# Nanobody design review: a Sphingomonadales TIGR01244 family phosphatase

Target phosphatase: MIRQIDESMMVSGQLYPERLGDLGVAMVINNRPDREEPGQPSSAEIEAAAAAAGIAYHHIPIAGGFSDAQVQEMQDALSAAEGPTLAFCKSGTRSIYLWALARARMGDDADALLAKGAAAGYDLTPIRGYLA

Starting nanobody: EVQLVESGGGLVQPGGSLTLSCAASGSTFSRYPMAWYRQAPGKKRELVAGIFRLGMTTYMDSVKGRFTISRDNAKNSVYLQMNSLRAEDTAVYYCAAIDDDGVFNPLYWGQGTLVTVSS

The site centers on the target loop from Ala63 to Ser67, together with Tyr97 and the stretch from Pro126 to Tyr130. It offers backbone groups for hydrogen bonding and aromatic rings for packing. The starting binder meets it mainly through CDR2 and CDR3.

All structures and outcomes here reflect a computed view of the interface, not laboratory measurements. Numbering is sequential along each chain rather than by an antibody scheme, and every replacement is in the binder.

## 1. p.Arg53Asn, p.Asp100Leu and p.Leu107Lys

Predicted binding strength for this variant is lower than for the starting design. Binder Arg53 and Asp100 originally hydrogen-bond to the target backbone at Ala63 and Gly64, while binder Leu107 makes no consistent contact. The variant cannot be placed reliably, and the three effects cannot be separated.

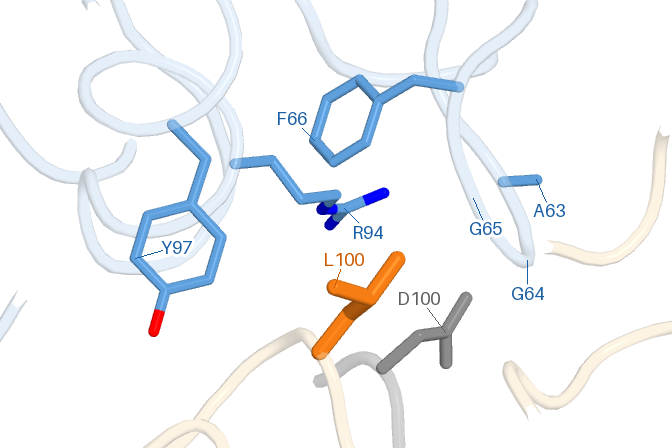
The p.Asp100Leu replacement, old side chain gray and new orange, with target residues including Gly64, Arg94 and Tyr97 in blue. Each close-up shows one of several predicted models, with close polar atoms joined by dashes; the description keeps to bonds found in a majority of the models.

## 2. p.Asp100Leu

After p.Asp100Leu alone, the binder is expected to lose affinity relative to the starting design. Leucine's side chain cannot reproduce the hydrogen bond from this CDR3 aspartate to the backbone of target Gly64. That plausibly explains the loss, though the new geometry is uncertain.

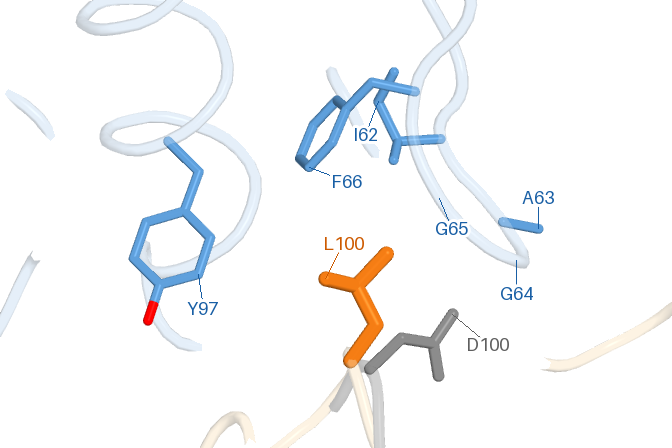
The p.Asp100Leu replacement beside target Ile62 to Phe66 and Tyr97.

## 3. p.Arg53Asn

Introduced into the starting design, p.Arg53Asn severely compromises predicted affinity. The CDR2 arginine lies against target Gly64, pairs backbones with it and hydrogen-bonds to the backbone of target Ala63. No dependable arrangement emerges with asparagine, which may be too short to cover this loop.

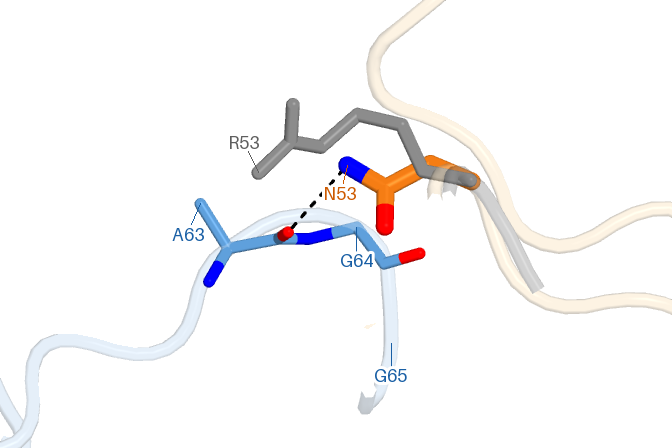
The p.Arg53Asn replacement with target Ala63, Gly64 and Gly65.

## 4. p.Leu54Ala, p.Met56Ser and p.Asp100Glu

This variant is dropped, with modelled binding far worse than the starting design's. Binder Leu54 and Met56 both rest on target Ser67, and the methionine also reaches target Asp68 and Tyr130. Shortening them probably removes packing, while glutamate may overshoot the aspartate's hydrogen bond, but the variant has no settled position to confirm either idea.

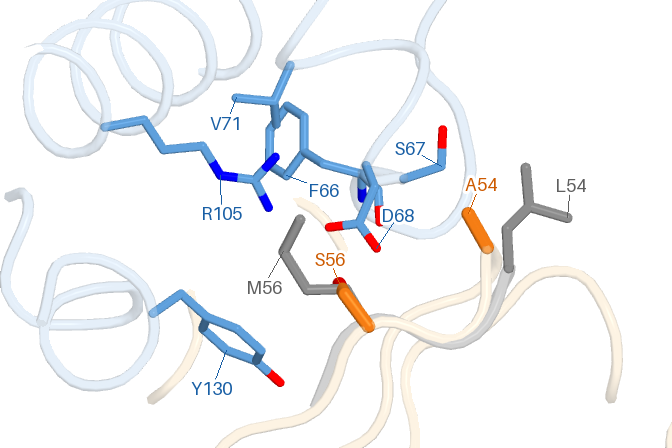
The p.Met56Ser and p.Leu54Ala replacements, overlaid on the earlier pose, near target Ser67, Asp68 and Tyr130.

## 5. p.Phe52Trp

With p.Phe52Trp in place, the binder is predicted to underperform the starting design. Phe52, in binder CDR2, fits against target Gly65, Phe66 and Tyr130. Tryptophan leaves the docking uncertain, suggesting that its double ring is too large for this space.

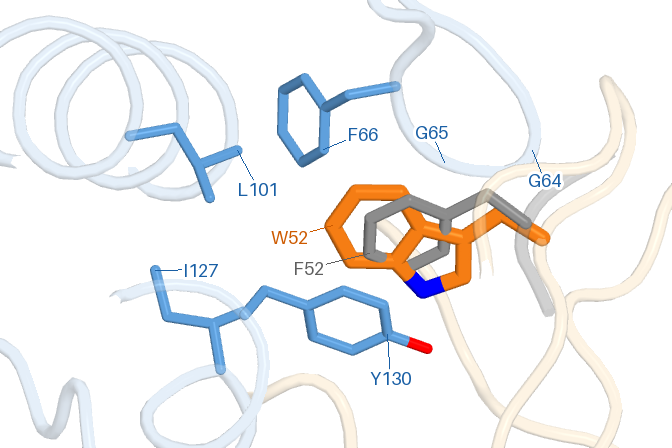
The p.Phe52Trp replacement among target Gly65, Phe66, Leu101 and Tyr130.

## 6. p.Phe52Tyr, p.Thr58Gly and p.Val103Phe

This variant is a better predicted binder than the starting design and becomes the best design so far. Binder Tyr52 keeps the phenylalanine's packing partners. Gly58 gives up threonine's hydrogen bond to target Gly129 and most of its packing, but neighboring binder Tyr59 gains a backbone-to-backbone bond with Gly129. Glycine may let the two backbones approach more closely.

Binder Phe103 only grazes target Thr93, much as valine grazes target Tyr97 and Pro126. Elsewhere, binder Met56 gains target Val71 and Leu101, while binder Arg53 loses its backbone bond to target Gly64 and binder Asp101 its salt bridge to target Lys90. No single replacement can take the credit.

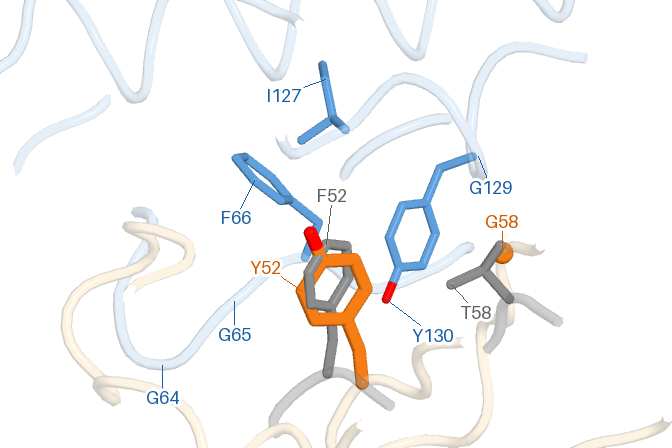
The p.Phe52Tyr and p.Thr58Gly replacements with target Gly65, Phe66, Gly129 and Tyr130.

## 7. p.Gly58Phe and p.Asp101Tyr

Computed binding strength for this pair is far lower than for the best design so far. Beforehand, binder Gly58 skims target Gly129 and Tyr130, and binder Asp101 has no stable partner. A ring at position 58 could obstruct the adjacent backbone pairing, but without a reliable complex either replacement may be responsible.

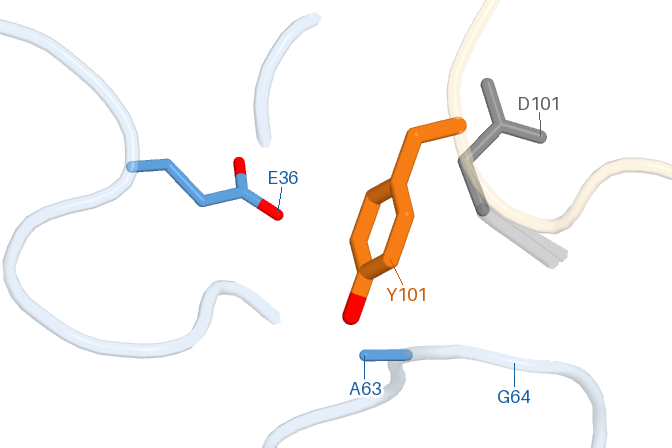
The p.Asp101Tyr replacement, overlaid on the earlier pose, near target Glu36, Ala63 and Gly64.

## 8. p.Tyr52Phe

After p.Tyr52Phe, the binder shows a predicted gain in affinity over the best design so far, and is carried forward with Gly58 and Phe103 retained. The ring still meets target Gly65, Phe66 and Tyr130. Binder Arg53 recovers its backbone bond to target Gly64, while binder Met56 loses target Leu101.

Tyrosine's hydroxyl seems to suit this largely nonpolar space poorly. The gain in variant 6 therefore probably comes from one or both of its other replacements.

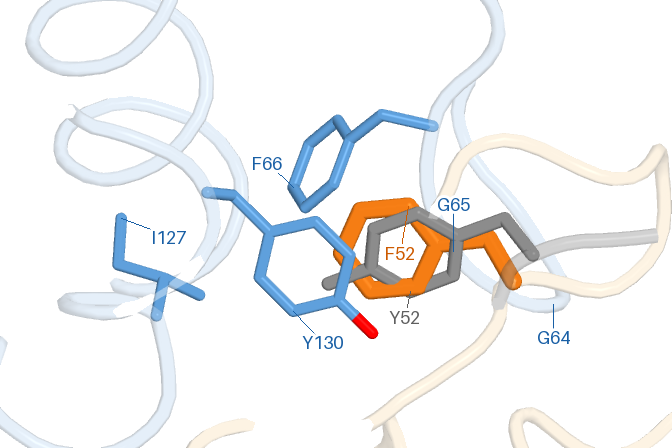
The p.Tyr52Phe replacement among target Gly64, Gly65, Phe66, Ile127 and Tyr130.

## 9. p.Arg53Asn and p.Met56Ser

Introduced together, these replacements leave modelled affinity far below that of the best design so far. Binder Arg53 normally holds target Gly64, and binder Met56 spans target Phe66, Val71 and Tyr130. The shorter polar residues yield no convincing complex. Since p.Arg53Asn is damaging alone in variant 3, serine's share is unknown.

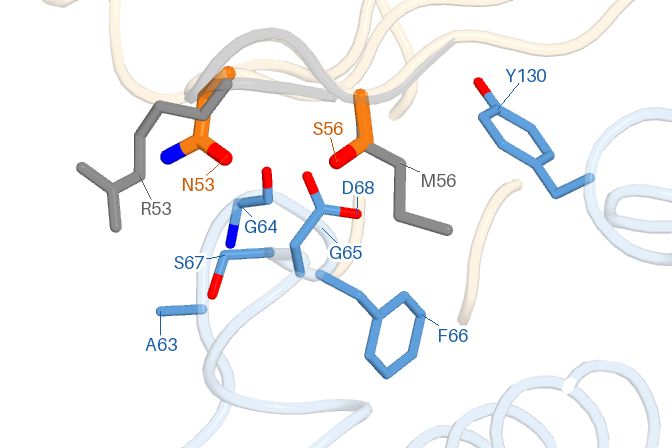
The p.Met56Ser and p.Arg53Asn replacements, overlaid on the earlier pose, with target Ala63 to Asp68 and Tyr130.

## 10. p.Leu54Met, p.Gly58Ala and p.Asp100Asn

This variant is set aside, as it is predicted to bind worse than the best design so far. Each new residue turns a glancing contact into packing: Met54 on target Ser67, Ala58 on target Gly129 and Tyr130, and Asn100 on target Gly64. However, binder Tyr59 loses its backbone bond to Gly129, perhaps because alanine's methyl holds the chains apart. More packing need not mean a better interface.

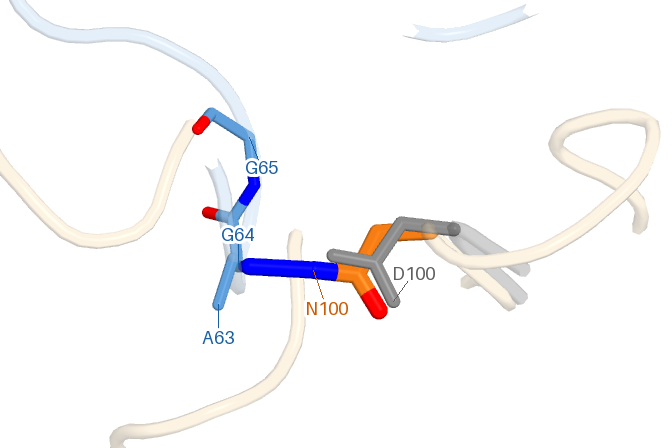
The p.Asp100Asn replacement beside target Ala63, Gly64 and Gly65.

## 11. p.Arg53Glu, p.Leu54Tyr and p.Gly102Ala

With these three in place, the binder is expected to fall far short of the best design so far. Binder Leu54 and Gly102 only brush target Ser67 and Thr93, respectively, whereas binder Arg53 engages target Gly64 closely. Shortening that side chain and reversing its charge is a likely cause, although the variant's placement is unresolved and added bulk could also matter.

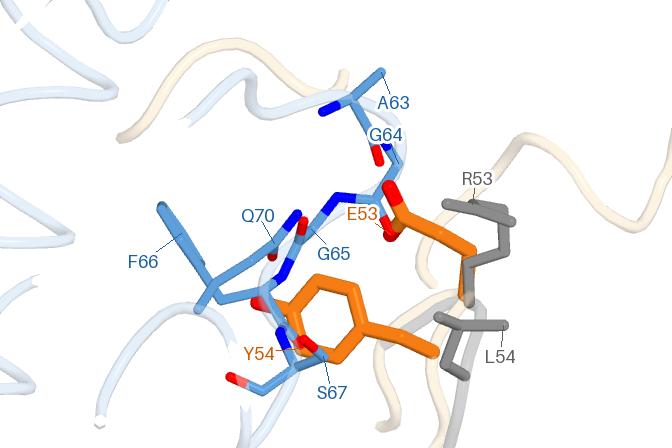
The p.Leu54Tyr and p.Arg53Glu replacements, overlaid on the earlier pose, near target Gly64, Ser67 and Gln70.

## 12. p.Met56Ala, p.Gly58Thr and p.Phe103Pro

This variant is a far worse predicted binder than the best design so far. Alanine presumably cannot match methionine's reach to target Phe66, Val71 and Tyr130, and threonine restores bulk beside target Gly129. Proline replaces a ring in marginal contact with target Thr93, Tyr97 and Pro126. No trustworthy structure is available to apportion the loss.

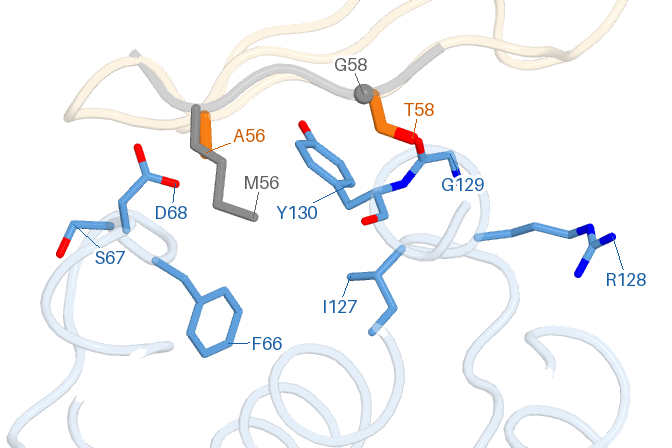
The p.Met56Ala and p.Gly58Thr replacements, overlaid on the earlier pose, with target Phe66, Gly129 and Tyr130.

## 13. p.Thr57Tyr and p.Phe104Leu

Predicted binding strength for this pair is far lower than for the best design so far. Binder Thr57 hardly meets target Tyr130, but Phe104 in CDR3 sits against target Gly65, Phe66 and Tyr97. Losing that aromatic face may be the larger cost, though the variant's binding mode is unclear.

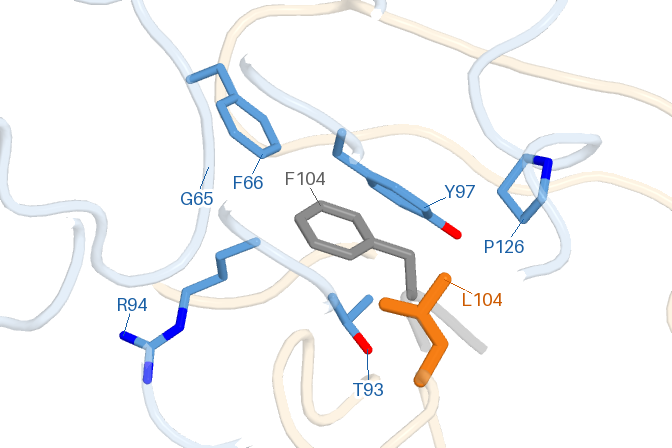
The p.Phe104Leu replacement among target Gly65, Phe66, Tyr97 and Pro126.

## 14. p.Phe104Val

After p.Phe104Val, the binder shows a computed loss in affinity relative to the best design so far. Valine contacts target Pro126 instead of Gly65, Phe66 and Tyr97, and seems too short to fill the ring's place. New packing between binder Phe103 and target Arg94 apparently does not compensate.

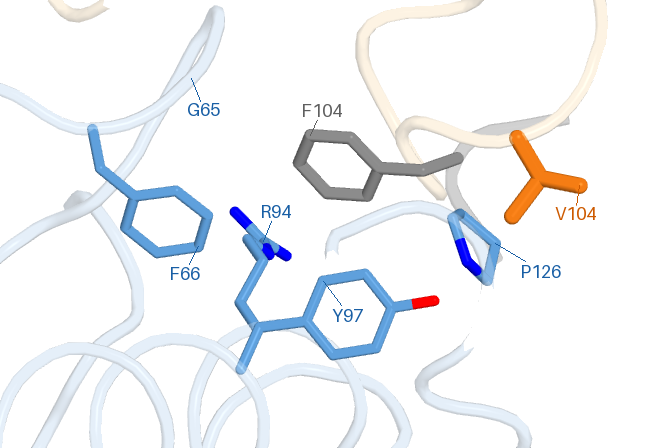
The p.Phe104Val replacement with target Phe66, Arg94, Tyr97 and Pro126.

## 15. p.Gly50Ile

Introduced into the best design so far, p.Gly50Ile sharply reduces predicted affinity. The glycine's backbone hydrogen-bonds to target Tyr130, whereas isoleucine presses on target Pro126 and the binder shifts. Binder Ile51 loses its hydrogen bond to Tyr130, Phe52 its packing there, and Tyr59 its bond to target Gly129.

Binder Phe52, Arg53 and Leu54 pick up target Ile127, Ala63 and Phe66, respectively. Even so, the added bulk appears to pry CDR2 away from an important anchor.

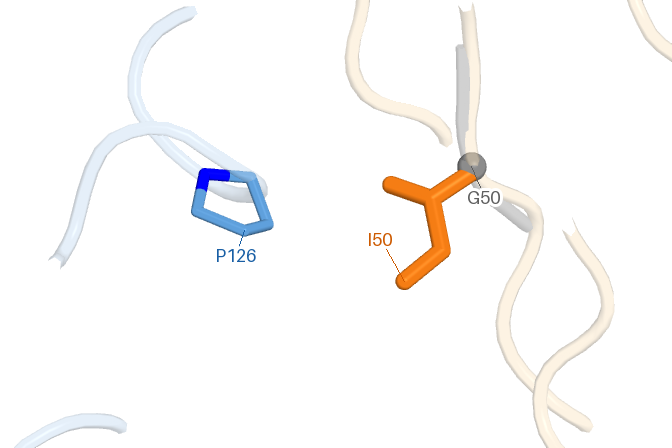
The p.Gly50Ile replacement beside target Pro126, with the old binder overlaid on the new pose.

## 16. p.Arg31Ser and p.Phe103Pro

This variant is kept: it is predicted to bind better and becomes the best design so far. Both positions remain peripheral, with binder residue 31 in CDR1 grazing target Gly64, and Pro103 grazing target Thr93 and Tyr97. Binder Asp101 regains its salt bridge with target Lys90.

Proline may hold CDR3 in a shape that favors this pairing, but neither replacement is tested alone. Its presence here suggests that the loss in variant 12 owes more to the other replacements there.

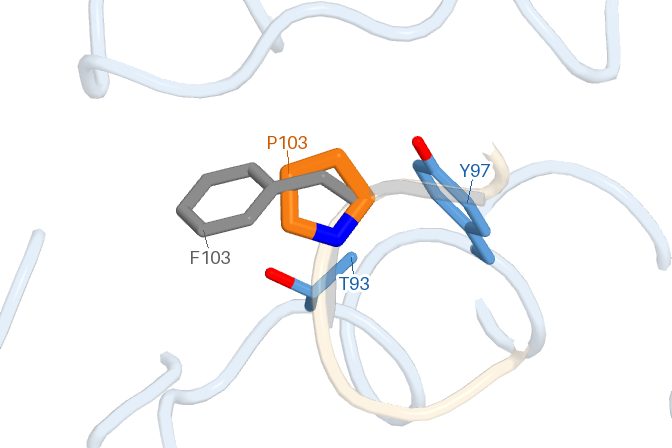
The p.Phe103Pro replacement near target Thr93 and Tyr97.

## 17. p.Phe52Tyr and p.Met56Ala

With this pair in place, the binder is modelled to perform far below the best design so far. Binder Phe52 and Met56 share target Phe66 and Tyr130 as partners. Adding a hydroxyl to one and truncating the other probably disrupts that hydrophobic cluster, and no well-defined complex results.

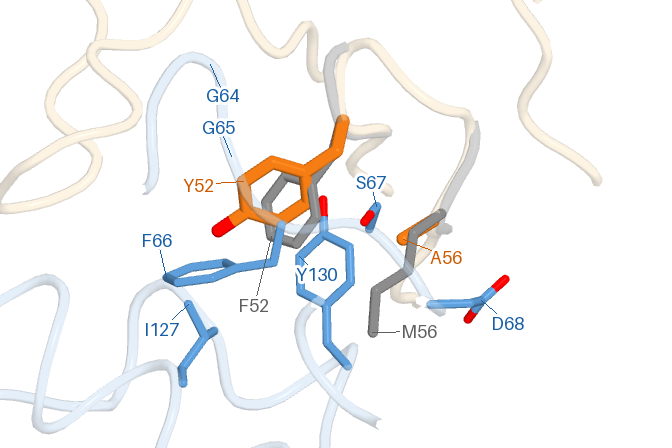
The p.Phe52Tyr and p.Met56Ala replacements, overlaid on the earlier pose, with target Gly65, Phe66 and Tyr130.

## 18. p.Ser31Leu and p.Phe52Tyr

This variant is a far worse predicted binder than the best design so far. Binder Leu31 only skims target Gly64, as serine does, and Tyr52 keeps the ring's partners, while binder Met56 adds target Ser67 and Leu101. These contacts do not explain the large loss, although its direction agrees with the preference for phenylalanine in variant 8.

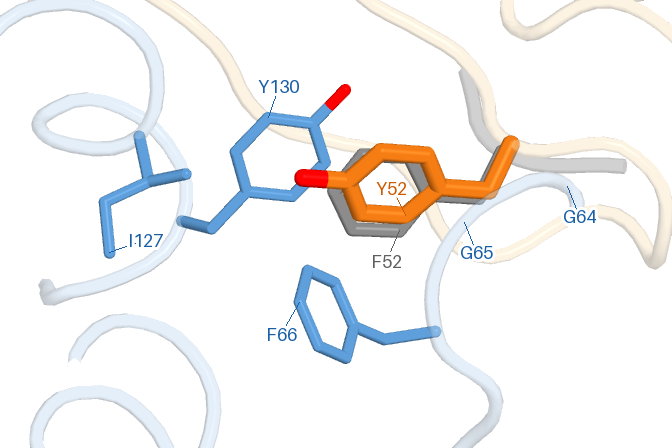
The p.Phe52Tyr replacement among target Gly65, Phe66, Ile127 and Tyr130.

## The best design overall

Variant 16 ranks highest: EVQLVESGGGLVQPGGSLTLSCAASGSTFSSYPMAWYRQAPGKKRELVAGIFRLGMTGYMDSVKGRFTISRDNAKNSVYLQMNSLRAEDTAVYYCAAIDDDGPFNPLYWGQGTLVTVSS

It differs from the start by p.Arg31Ser, p.Thr58Gly and p.Val103Pro. Its predicted binding is far better, and its interface is modelled with confidence.

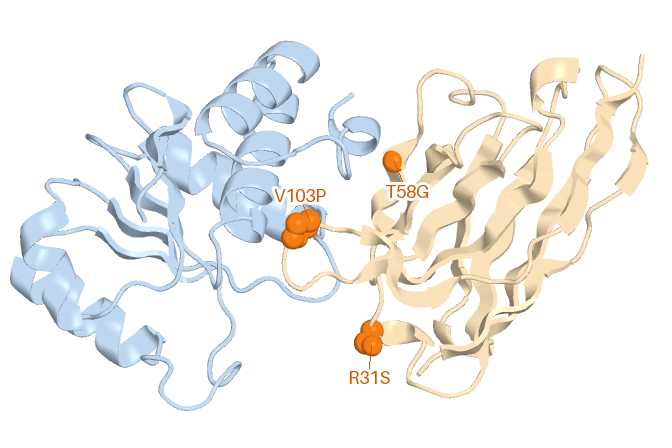
The final complex, with the target pale blue, the binder pale orange and side chains that differ from the start as orange spheres.

## What this target wants from a binder

The predictions favor hydrophobic packing around target Phe66, supplied by binder Phe52, Met56 and Phe104. Phenylalanine is preferred to tyrosine or tryptophan at 52, and to valine at 104. Every variant that shortens Met56 fares far worse, though always alongside other replacements.

They also favor close backbone contact with target Gly129 and Tyr130, through binder Gly50, Ile51 and Tyr59. Glycine appears to make room for this at position 50 and, on less direct evidence, at 58.

At target Gly64, the preferred arrangement has binder Pro33 packing, a long Arg53 lying alongside and Asp100 hydrogen-bonding to the backbone. Binder Asp101 pairs with target Lys90, although variant 6 improves without that bridge. Binder Ser31 and Pro103 are supported only as a pair.

The changes to avoid, by these predictions, are bulk at binder positions 50 and 58, a larger or more polar ring at 52, shorter side chains at 53, 56 and 104, and loss of the aspartate at 100. Extra packing appears to be a poor trade when it costs backbone hydrogen bonds.